The starting design was a minibinder of 73 residues, and it lay with two helices against a largely helical target, the Smg homolog protein from Gammaproteobacteria.

The target sequence: MKENVLDVLMYLFETYIDADEEPEPNQNVLRGELVRAGFGSTEIDRALDWLDGLTENHDSLAFHPQTDSSTRVYSDVERERLDSHARGFILYLEQIGILSPTQREILVDRLLALESPDIDVEQIKWVVLMVLFSQPGQEMAYARMEDLVFEENTGLIH

The starting binder: SEELKRLIEEYYRLKKRAIISFVAMPHGYTMIDEDPGNKKEWERLFRRAYKAFYKNYGLKIETHKQVMAVLAQ

Co-folded model of the target and the binder:
Amino acid sequence: MKENVLDVLMYLFETYIDADEEPEPNQNVLRGELVRAGFGSTEIDRALDWLDGLTENHDSLAFHPQTDSSTRVYSDVERERLDSHARGFILYLEQIGILSPTQREILVDRLLALESPDIDVEQIKWVVLMVLFSQPGQEMAYARMEDLVFEENTGLIH
Amino acid sequence: SEELKRLIEEYYRLKKRAIISFVAMPHGYTMIDEDPGNKKEWERLFRRAYKAFYKNYGLKIETHKQVMAVLAQ
Repeated sequence: MKENVLDVLMYLFETYIDADEEPEPNQNVLRGELVRAGFGSTEIDRALDWLDGLTENHDSLAFHPQTDSSTRVYSDVERERLDSHARGFILYLEQIGILSPTQREILVDRLLALESPDIDVEQIKWVVLMVLFSQPGQEMAYARMEDLVFEENTGLIH
Repeated sequence: SEELKRLIEEYYRLKKRAIISFVAMPHGYTMIDEDPGNKKEWERLFRRAYKAFYKNYGLKIETHKQVMAVLAQ
């Protein structure tokens, strides 16, 4: 992830998370700090909105009834952003049980919200991990996905 | 109740911290290969983010259990 969203979140990590400061400032304080750090308002809005999309209630997106349990049909807008390799990888994760239909829909929503023209399988792997750990009760799916992502570099996490 | 409200607020706080901590991992992980001259510094960033992520993720899981226990009363 080499976008302005990453730069903003890296700043928050270095400033608040790595320093182990206990109360995380509210969103208005965070915005003020990011402006003082030199970030533009557009970059700040994109980063915080994307972060809120993972932390906020997904009920309206995740609970649309799916009467068809077969292969997901992608819209023209979705196919423009998610090519056949991306869609095939998502299908694979569903087939092996890492993604439920609910988690798949959250994943697609979060991928499109990145507004990046180039969504590849590597980026999807990271967003899948974020969707899974953000949802309660998905700890086993997260662990399985983490094993897939870090398989070649297990020394970094062991 | 006030206990439930506090626990729910804490849950969302920990979720946000876990997300922020997690995002630093892909950057460090990618840069190990893209900037091998600074491999050790990128590995250090990855490990710092990994440690921070699991601290907050673990606390989020425990806080969620506490919320569910209160709701079951």

The binder's first helix set I19, I20, F22, V23 and A24 against a hydrophobic surface that included the target's F13, L51, W126 and F133. Its second helix added the aromatic residues F46, Y50, F53, Y54 and Y57, while binder R17, R48 and K55 paired with the target's acidic D18 and D20.

All the structures and outcomes here came from computation, and none was measured in an experiment. Each edit was made on the template, meaning the best design up to that point, and was judged against it.

We began with I19Y, in the binder's first helix, where the isoleucine was nestled among the target's L51, L54, T55 and F133. Computed binding went down sharply, and the edit was dropped. The model could no longer place the binder with confidence, so there were no new contacts to inspect. Tyrosine is longer than isoleucine and ends in a polar hydroxyl, and it probably did not fit this mostly hydrophobic niche.

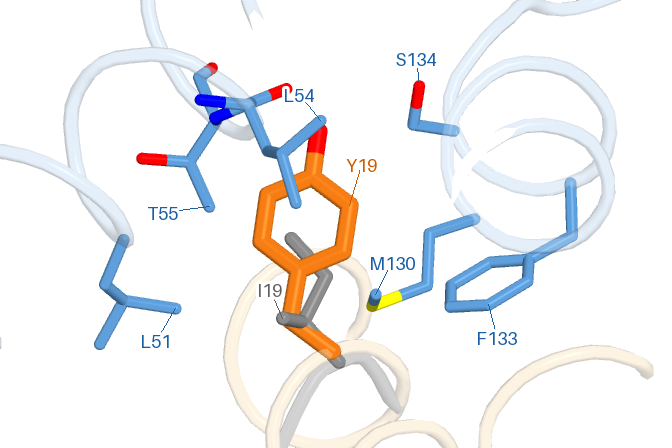
I19Y laid onto the earlier design's pose near target L51, L54, T55 and F133, with the old side chain gray, the new one orange and the target's residues blue. Here and below, any dashes link polar atoms that lie close in one sampled model; only those that persist from model to model count as bonds in the text.

Farther along the same helix came P26K, replacing a proline that rested against the target's W126. This design was expected to be a much stronger binder, and it became the template. The lysine still lay against W126, but there were changes elsewhere: binder I19 and V23 both reached target W50, binder L45 reached target F13, and I19 let go of target T55. Proline lacks the backbone NH that a helix uses for hydrogen bonding, so removing it may have let the helix settle better against the target. The lysine formed no salt bridge that would point to its charge as the cause.

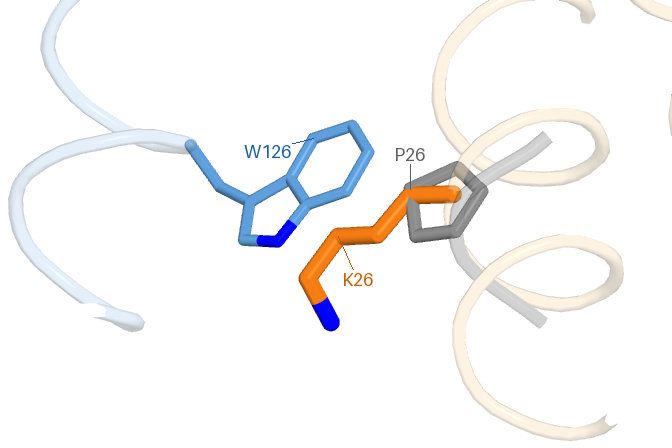
P26K beside the target's W126.

In the second helix, Y50R replaced a tyrosine that leaned on the target's I157. Computed binding stayed about level, and the template was kept. The arginine held on to I157 and added a salt bridge to target E146. Perhaps that pairing only made up for the lost ring, since a charged group pays a price for leaving water.

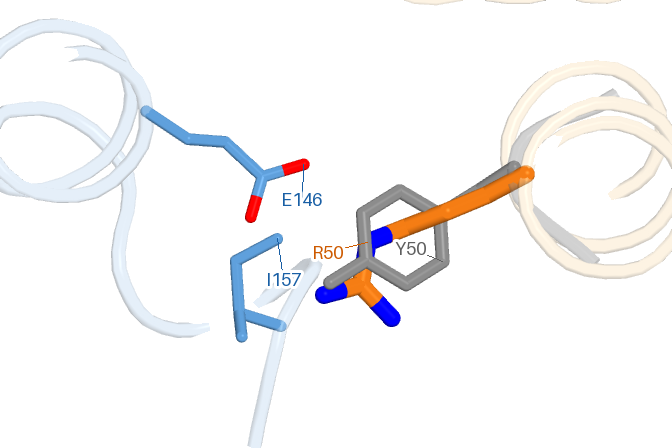
Y50R with the target's E146 and I157.

K16D reversed the charge of a first-helix lysine that touched the target's L51. By the model, this design was far less likely to bind, and it was set aside. No reliable arrangement of the complex emerged. The target's D52 lay close by, so a likely explanation is that the edit brought one negative charge up against another.

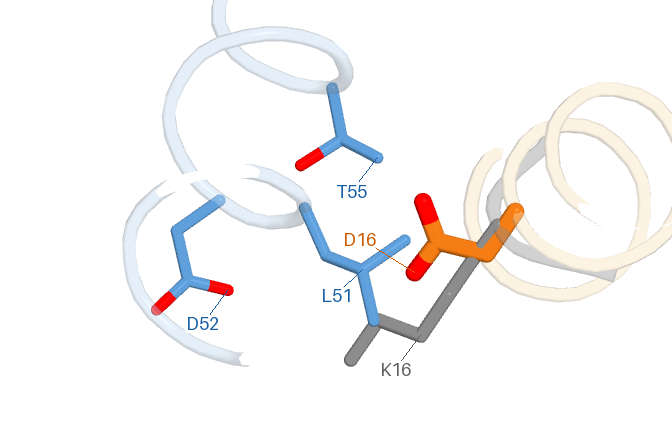
K16D laid onto the earlier design's pose, near target L51, D52 and T55.

Then came R47I, in the second helix, where the arginine made a hydrogen bond to the backbone of target L156. The design was expected to bind about as well as the template, which stayed in place. Isoleucine has no side-chain donor for such a bond, and it only grazed L156. That hydrogen bond, near the end of the target's chain, was apparently worth little.

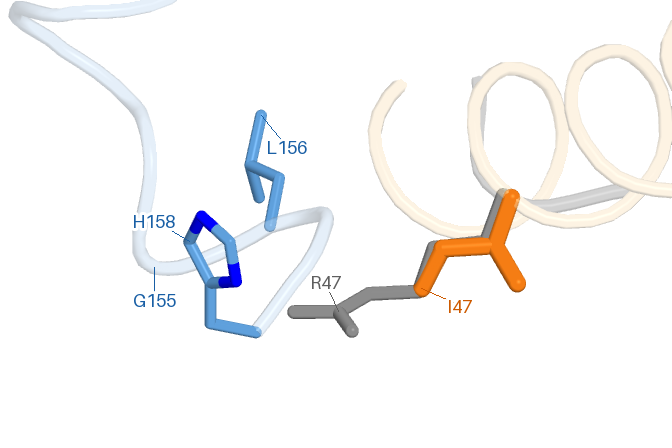
R47I near the target's G155, L156 and H158.

A49G removed a second-helix methyl group that sat against the target's F13. There was no real change in computed binding, and the edit was not kept. The glycine made only faint contact with F13, and binder S21 lost its hold on the same ring. Other binder residues, including I20 and A24, still covered F13, which may be why the loss was tolerated.

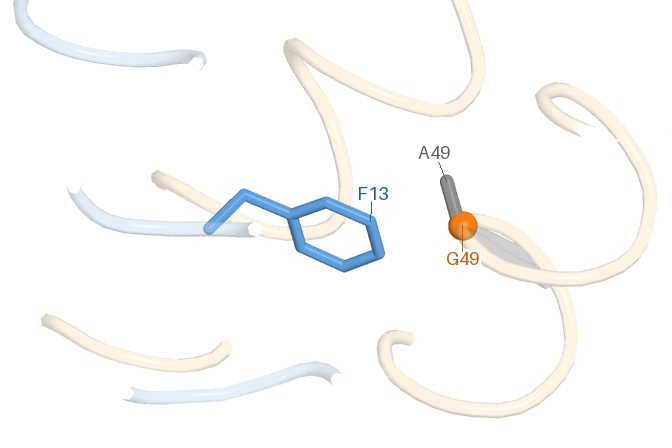
A49G next to the target's F13.

With I32V, a first-helix side chain that met the target's L156 was shortened by one carbon. The model found this design about as likely to bind as the template, so nothing was carried forward. The valine scarcely reached L156, although binder K16 picked up target T55 and binder V23 picked up target M1. The isoleucine seems to have been a minor contributor, with binder Y29 and F46 also covering that leucine.

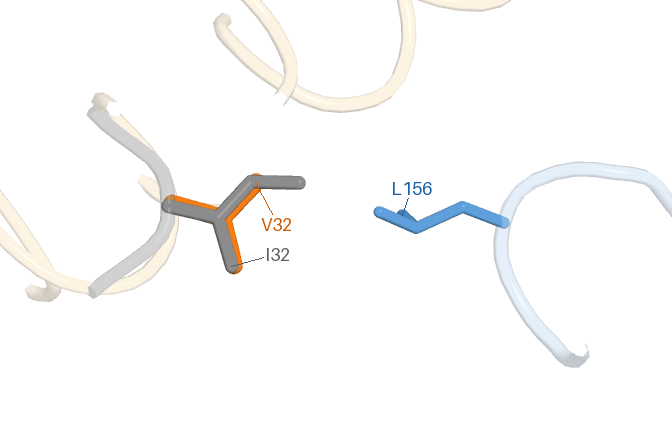
I32V next to the target's L156.

F53I changed a second-helix phenylalanine that lay against two aromatic residues of the target, F133 and Y142. Computed binding fell steeply, and the phenylalanine stayed. The prediction gave no dependable placement for this binder. Isoleucine is hydrophobic too, but it branches close to the backbone and has no flat face, so it probably could not stand in for a ring among other rings.

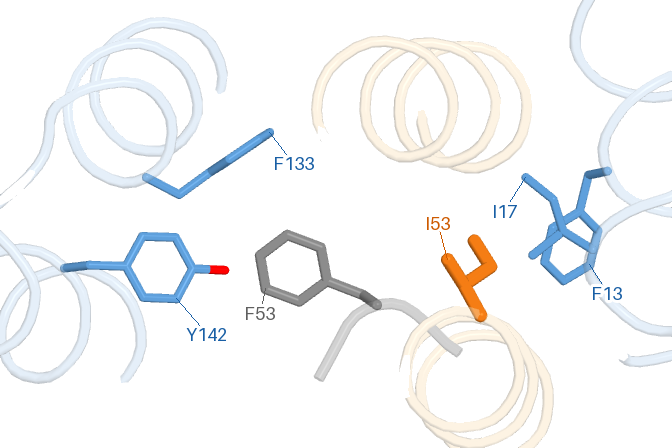
F53I laid onto the earlier design's pose, among target F13, I17, F133 and Y142.

Back in the first helix, I20V trimmed an isoleucine surrounded by the target's L12, F13, I17 and L51. The result was expected to be neither a stronger nor a weaker binder, and the template stood. The valine kept all those neighbours and also touched target L9. A slightly smaller branched side chain seemed to fill this hydrophobic site adequately.

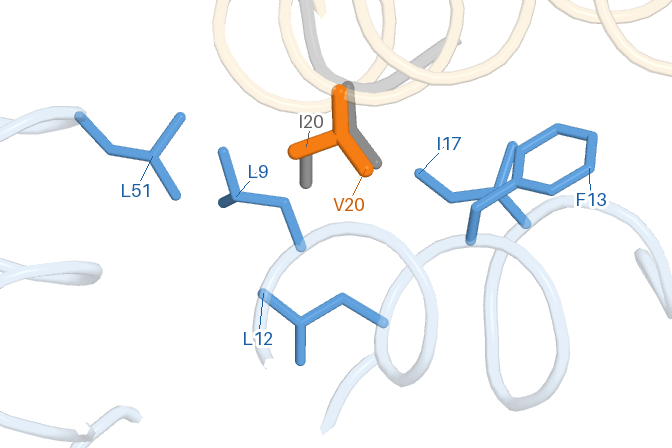
I20V among the target's L9, L12, F13, I17 and L51.

R47A returned to the arginine that bonded to the backbone of target L156. Computed binding held roughly steady, and the edit was left behind. The alanine had no lasting contact with the target, and binder Y29, I32 and E43 all came away from L156. Meanwhile, binder R13 and R17 engaged target E22. Those gains may have offset the losses, but together with R47I, the result suggested that the arginine was dispensable.

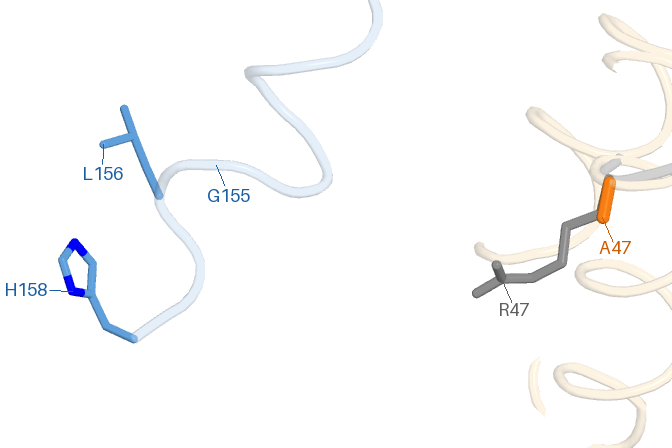
R47A near the target's G155, L156 and H158.

K16H put a histidine in place of the lysine that lay against target L51. By the model, the chance of binding was much the same, so the lysine remained. The histidine merely brushed the target's D52 and T55. Since histidine is mostly uncharged at neutral pH, neither the positive charge nor the L51 contact looked essential. The trouble with aspartate was more plausibly its negative charge.

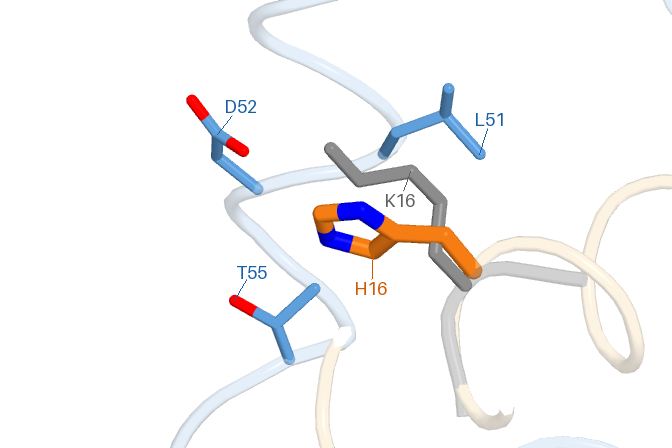
K16H near the target's L51, D52 and T55.

In the second helix, K55R exchanged one basic residue for another at a salt bridge with the target's D20. Computed binding hardly moved, and the template was unchanged. The arginine formed the same bridge, so either positive group could apparently serve this acidic loop.

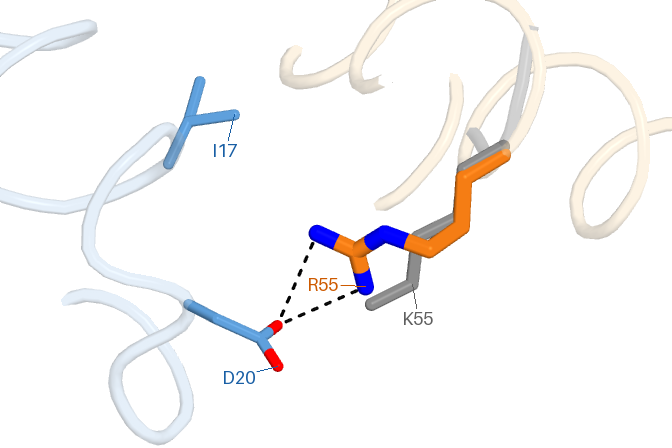
K55R with the target's I17 and D20.

F53H revisited the phenylalanine that lay against target F133 and Y142. This design was expected to be about as strong a binder as the template, and it was not adopted. The histidine still rested on F133 and now made a hydrogen bond to Y142. Histidine is much more polar than isoleucine, yet it was tolerated where isoleucine was not. That pointed to the flat aromatic ring as the useful feature, perhaps helped here by the new bond.

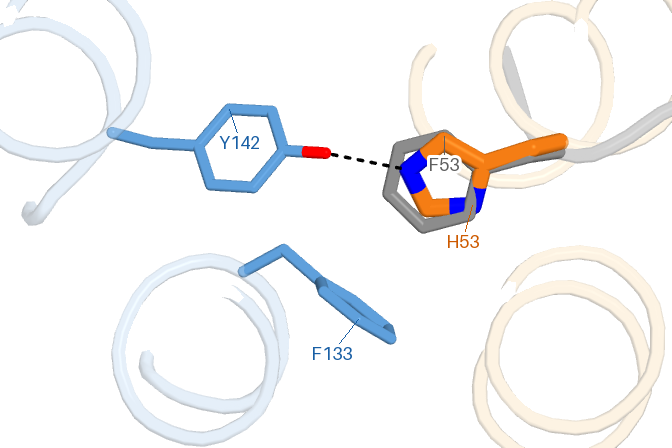
F53H with the target's F133 and Y142.

One residue earlier, A52S added a hydroxyl to an alanine that touched the target's F13. The model rated the design no more and no less likely to bind, and the alanine was retained. The serine sat against F13 in the same way, without a hydrogen bond to the target. It was presumably small enough to leave the packing undisturbed.

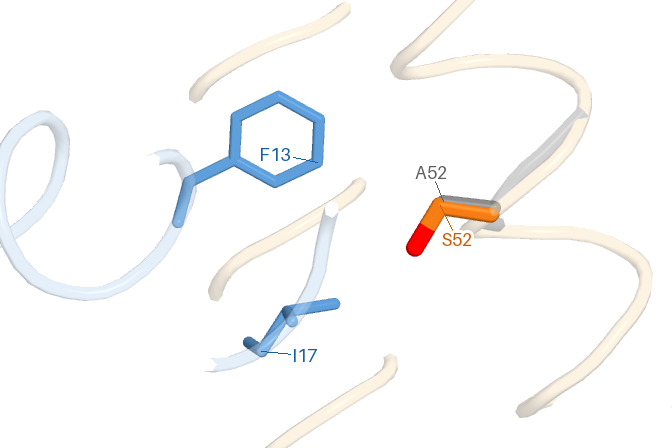
A52S near the target's F13 and I17.

K16R tried arginine at the first-helix lysine beside target L51. Computed binding was essentially unchanged, and we stayed with the template. The arginine gave up L51 and formed a salt bridge with target E24. Lysine, histidine and arginine had thus behaved alike despite their different contacts, which fit a position that mainly needed to avoid negative charge in acidic surroundings.

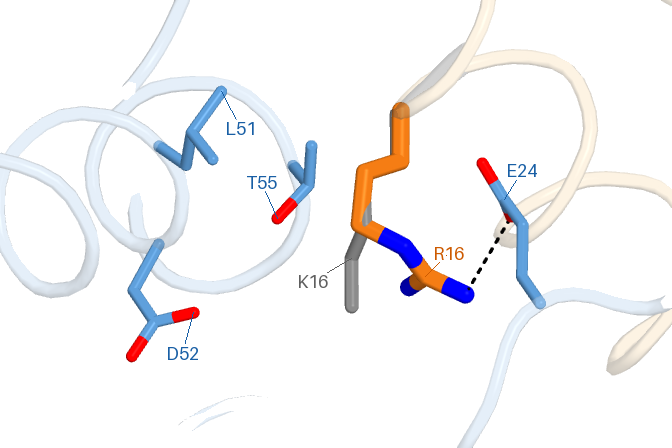
K16R with the target's E24, L51, D52 and T55.

F53L placed a leucine where the phenylalanine met target F133 and Y142. The design was expected to be a far weaker binder and was discarded. As with isoleucine, the model found no position for the binder that it could trust. Leucine branches farther from the backbone, so branching close to it could not be the whole explanation. What both lacked, and what phenylalanine and histidine shared, was an aromatic ring.

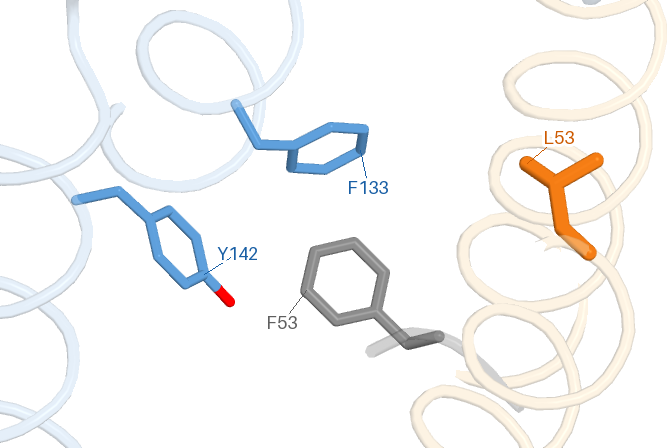
F53L laid onto the earlier design's pose, beside target F133 and Y142.

At the neighbouring position, Y54W replaced a tyrosine that lay against the target's E146 and made a hydrogen bond to it. Computed binding went up, and this design became the template, now carrying P26K+Y54W. The tryptophan kept both interactions with E146 and extended onto target Y142. Its larger ring system probably covered more surface while still offering a hydrogen-bond donor, the indole NH. Elsewhere, binder R13 and R17 engaged target E22, binder V23 reached target M1, and binder S21 left target F13. Each of those shifts had also appeared in designs with no gain, making Y142 the likelier explanation.

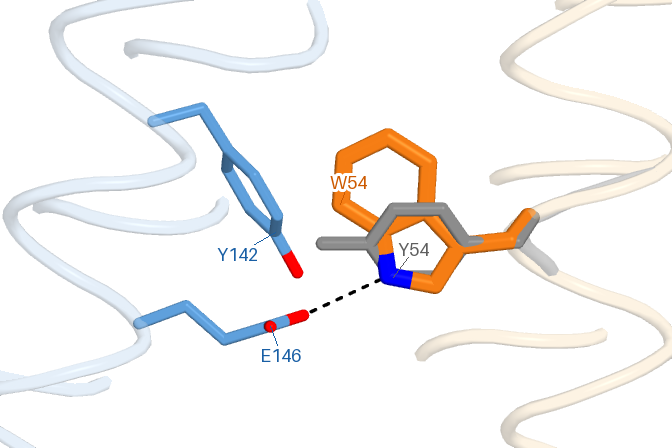
Y54W with the target's Y142 and E146.

Farther along the second helix, H64L changed a histidine that rested on P136, in a loop of the target. By the model, the design was less likely to bind, so the histidine stayed. The leucine touched P136 too, and the contacts did not explain the drop. One possibility is that a flat, polar ring suited this proline and its surroundings better.

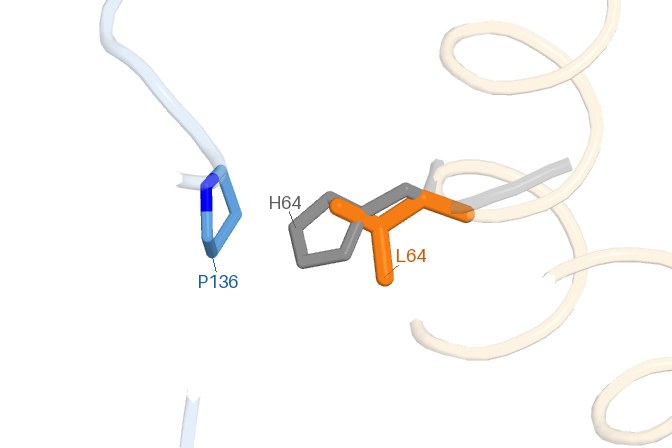
H64L beside the target's P136.

K60R altered a second-helix lysine that donated a hydrogen bond to the backbone of target F133. Computed binding was about the same, and the edit was not taken up. The arginine made the same bond, and binder Y57 gained a contact with target E139. The backbone oxygen seemed to accept either long, basic donor.

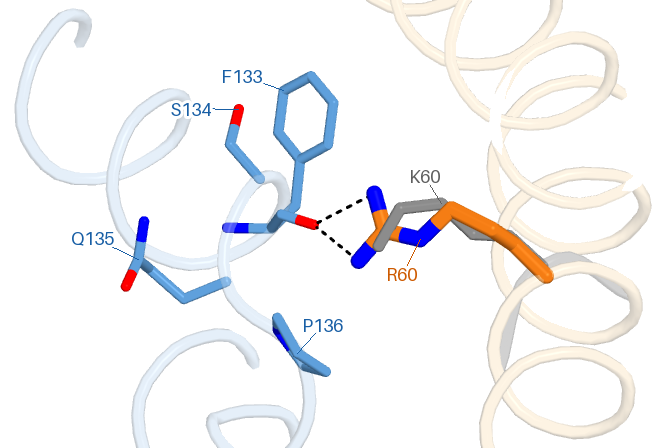
K60R near the target's F133, S134, Q135 and P136.

The best design overall was therefore P26K+Y54W. It was expected to be a much stronger binder than the starting design, and its interface was predicted with confidence.

Its sequence: SEELKRLIEEYYRLKKRAIISFVAMKHGYTMIDEDPGNKKEWERLFRRAYKAFWKNYGLKIETHKQVMAVLAQ

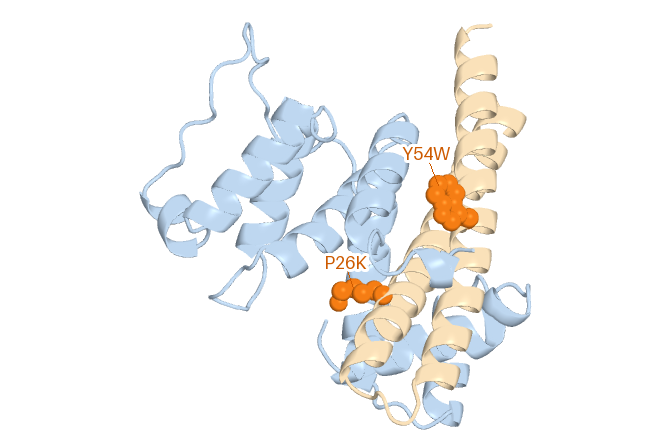
The whole final complex, with the target pale blue, the binder pale orange and the side chains changed by P26K+Y54W as orange spheres.

So what did this target want? The predictions favored a hydrophobic core, with binder I19, I20, F22, V23 and A24 covering the surface around target F13, W50, L51, W126 and F133. Position 19 did far better with isoleucine than with tyrosine, while position 20 accepted isoleucine or valine. At position 26, lysine was strongly preferred to proline, probably for the sake of the helix.

On the second helix, the predictions favored rings: phenylalanine or histidine at binder position 53 against target F133 and Y142, tryptophan at 54 spanning target Y142 and E146, and histidine over leucine at 64. Lysine and arginine served equally at binder positions 16, 55 and 60, and positions 32, 47, 49, 50 and 52 tolerated the edits tried. Extra salt bridges did not by themselves raise computed binding. The things to avoid, by the model, were a bulky polar ring at 19, a proline at 26, an aliphatic side chain at 53 or 64, and a negative charge at 16, beside the target's own acidic residues.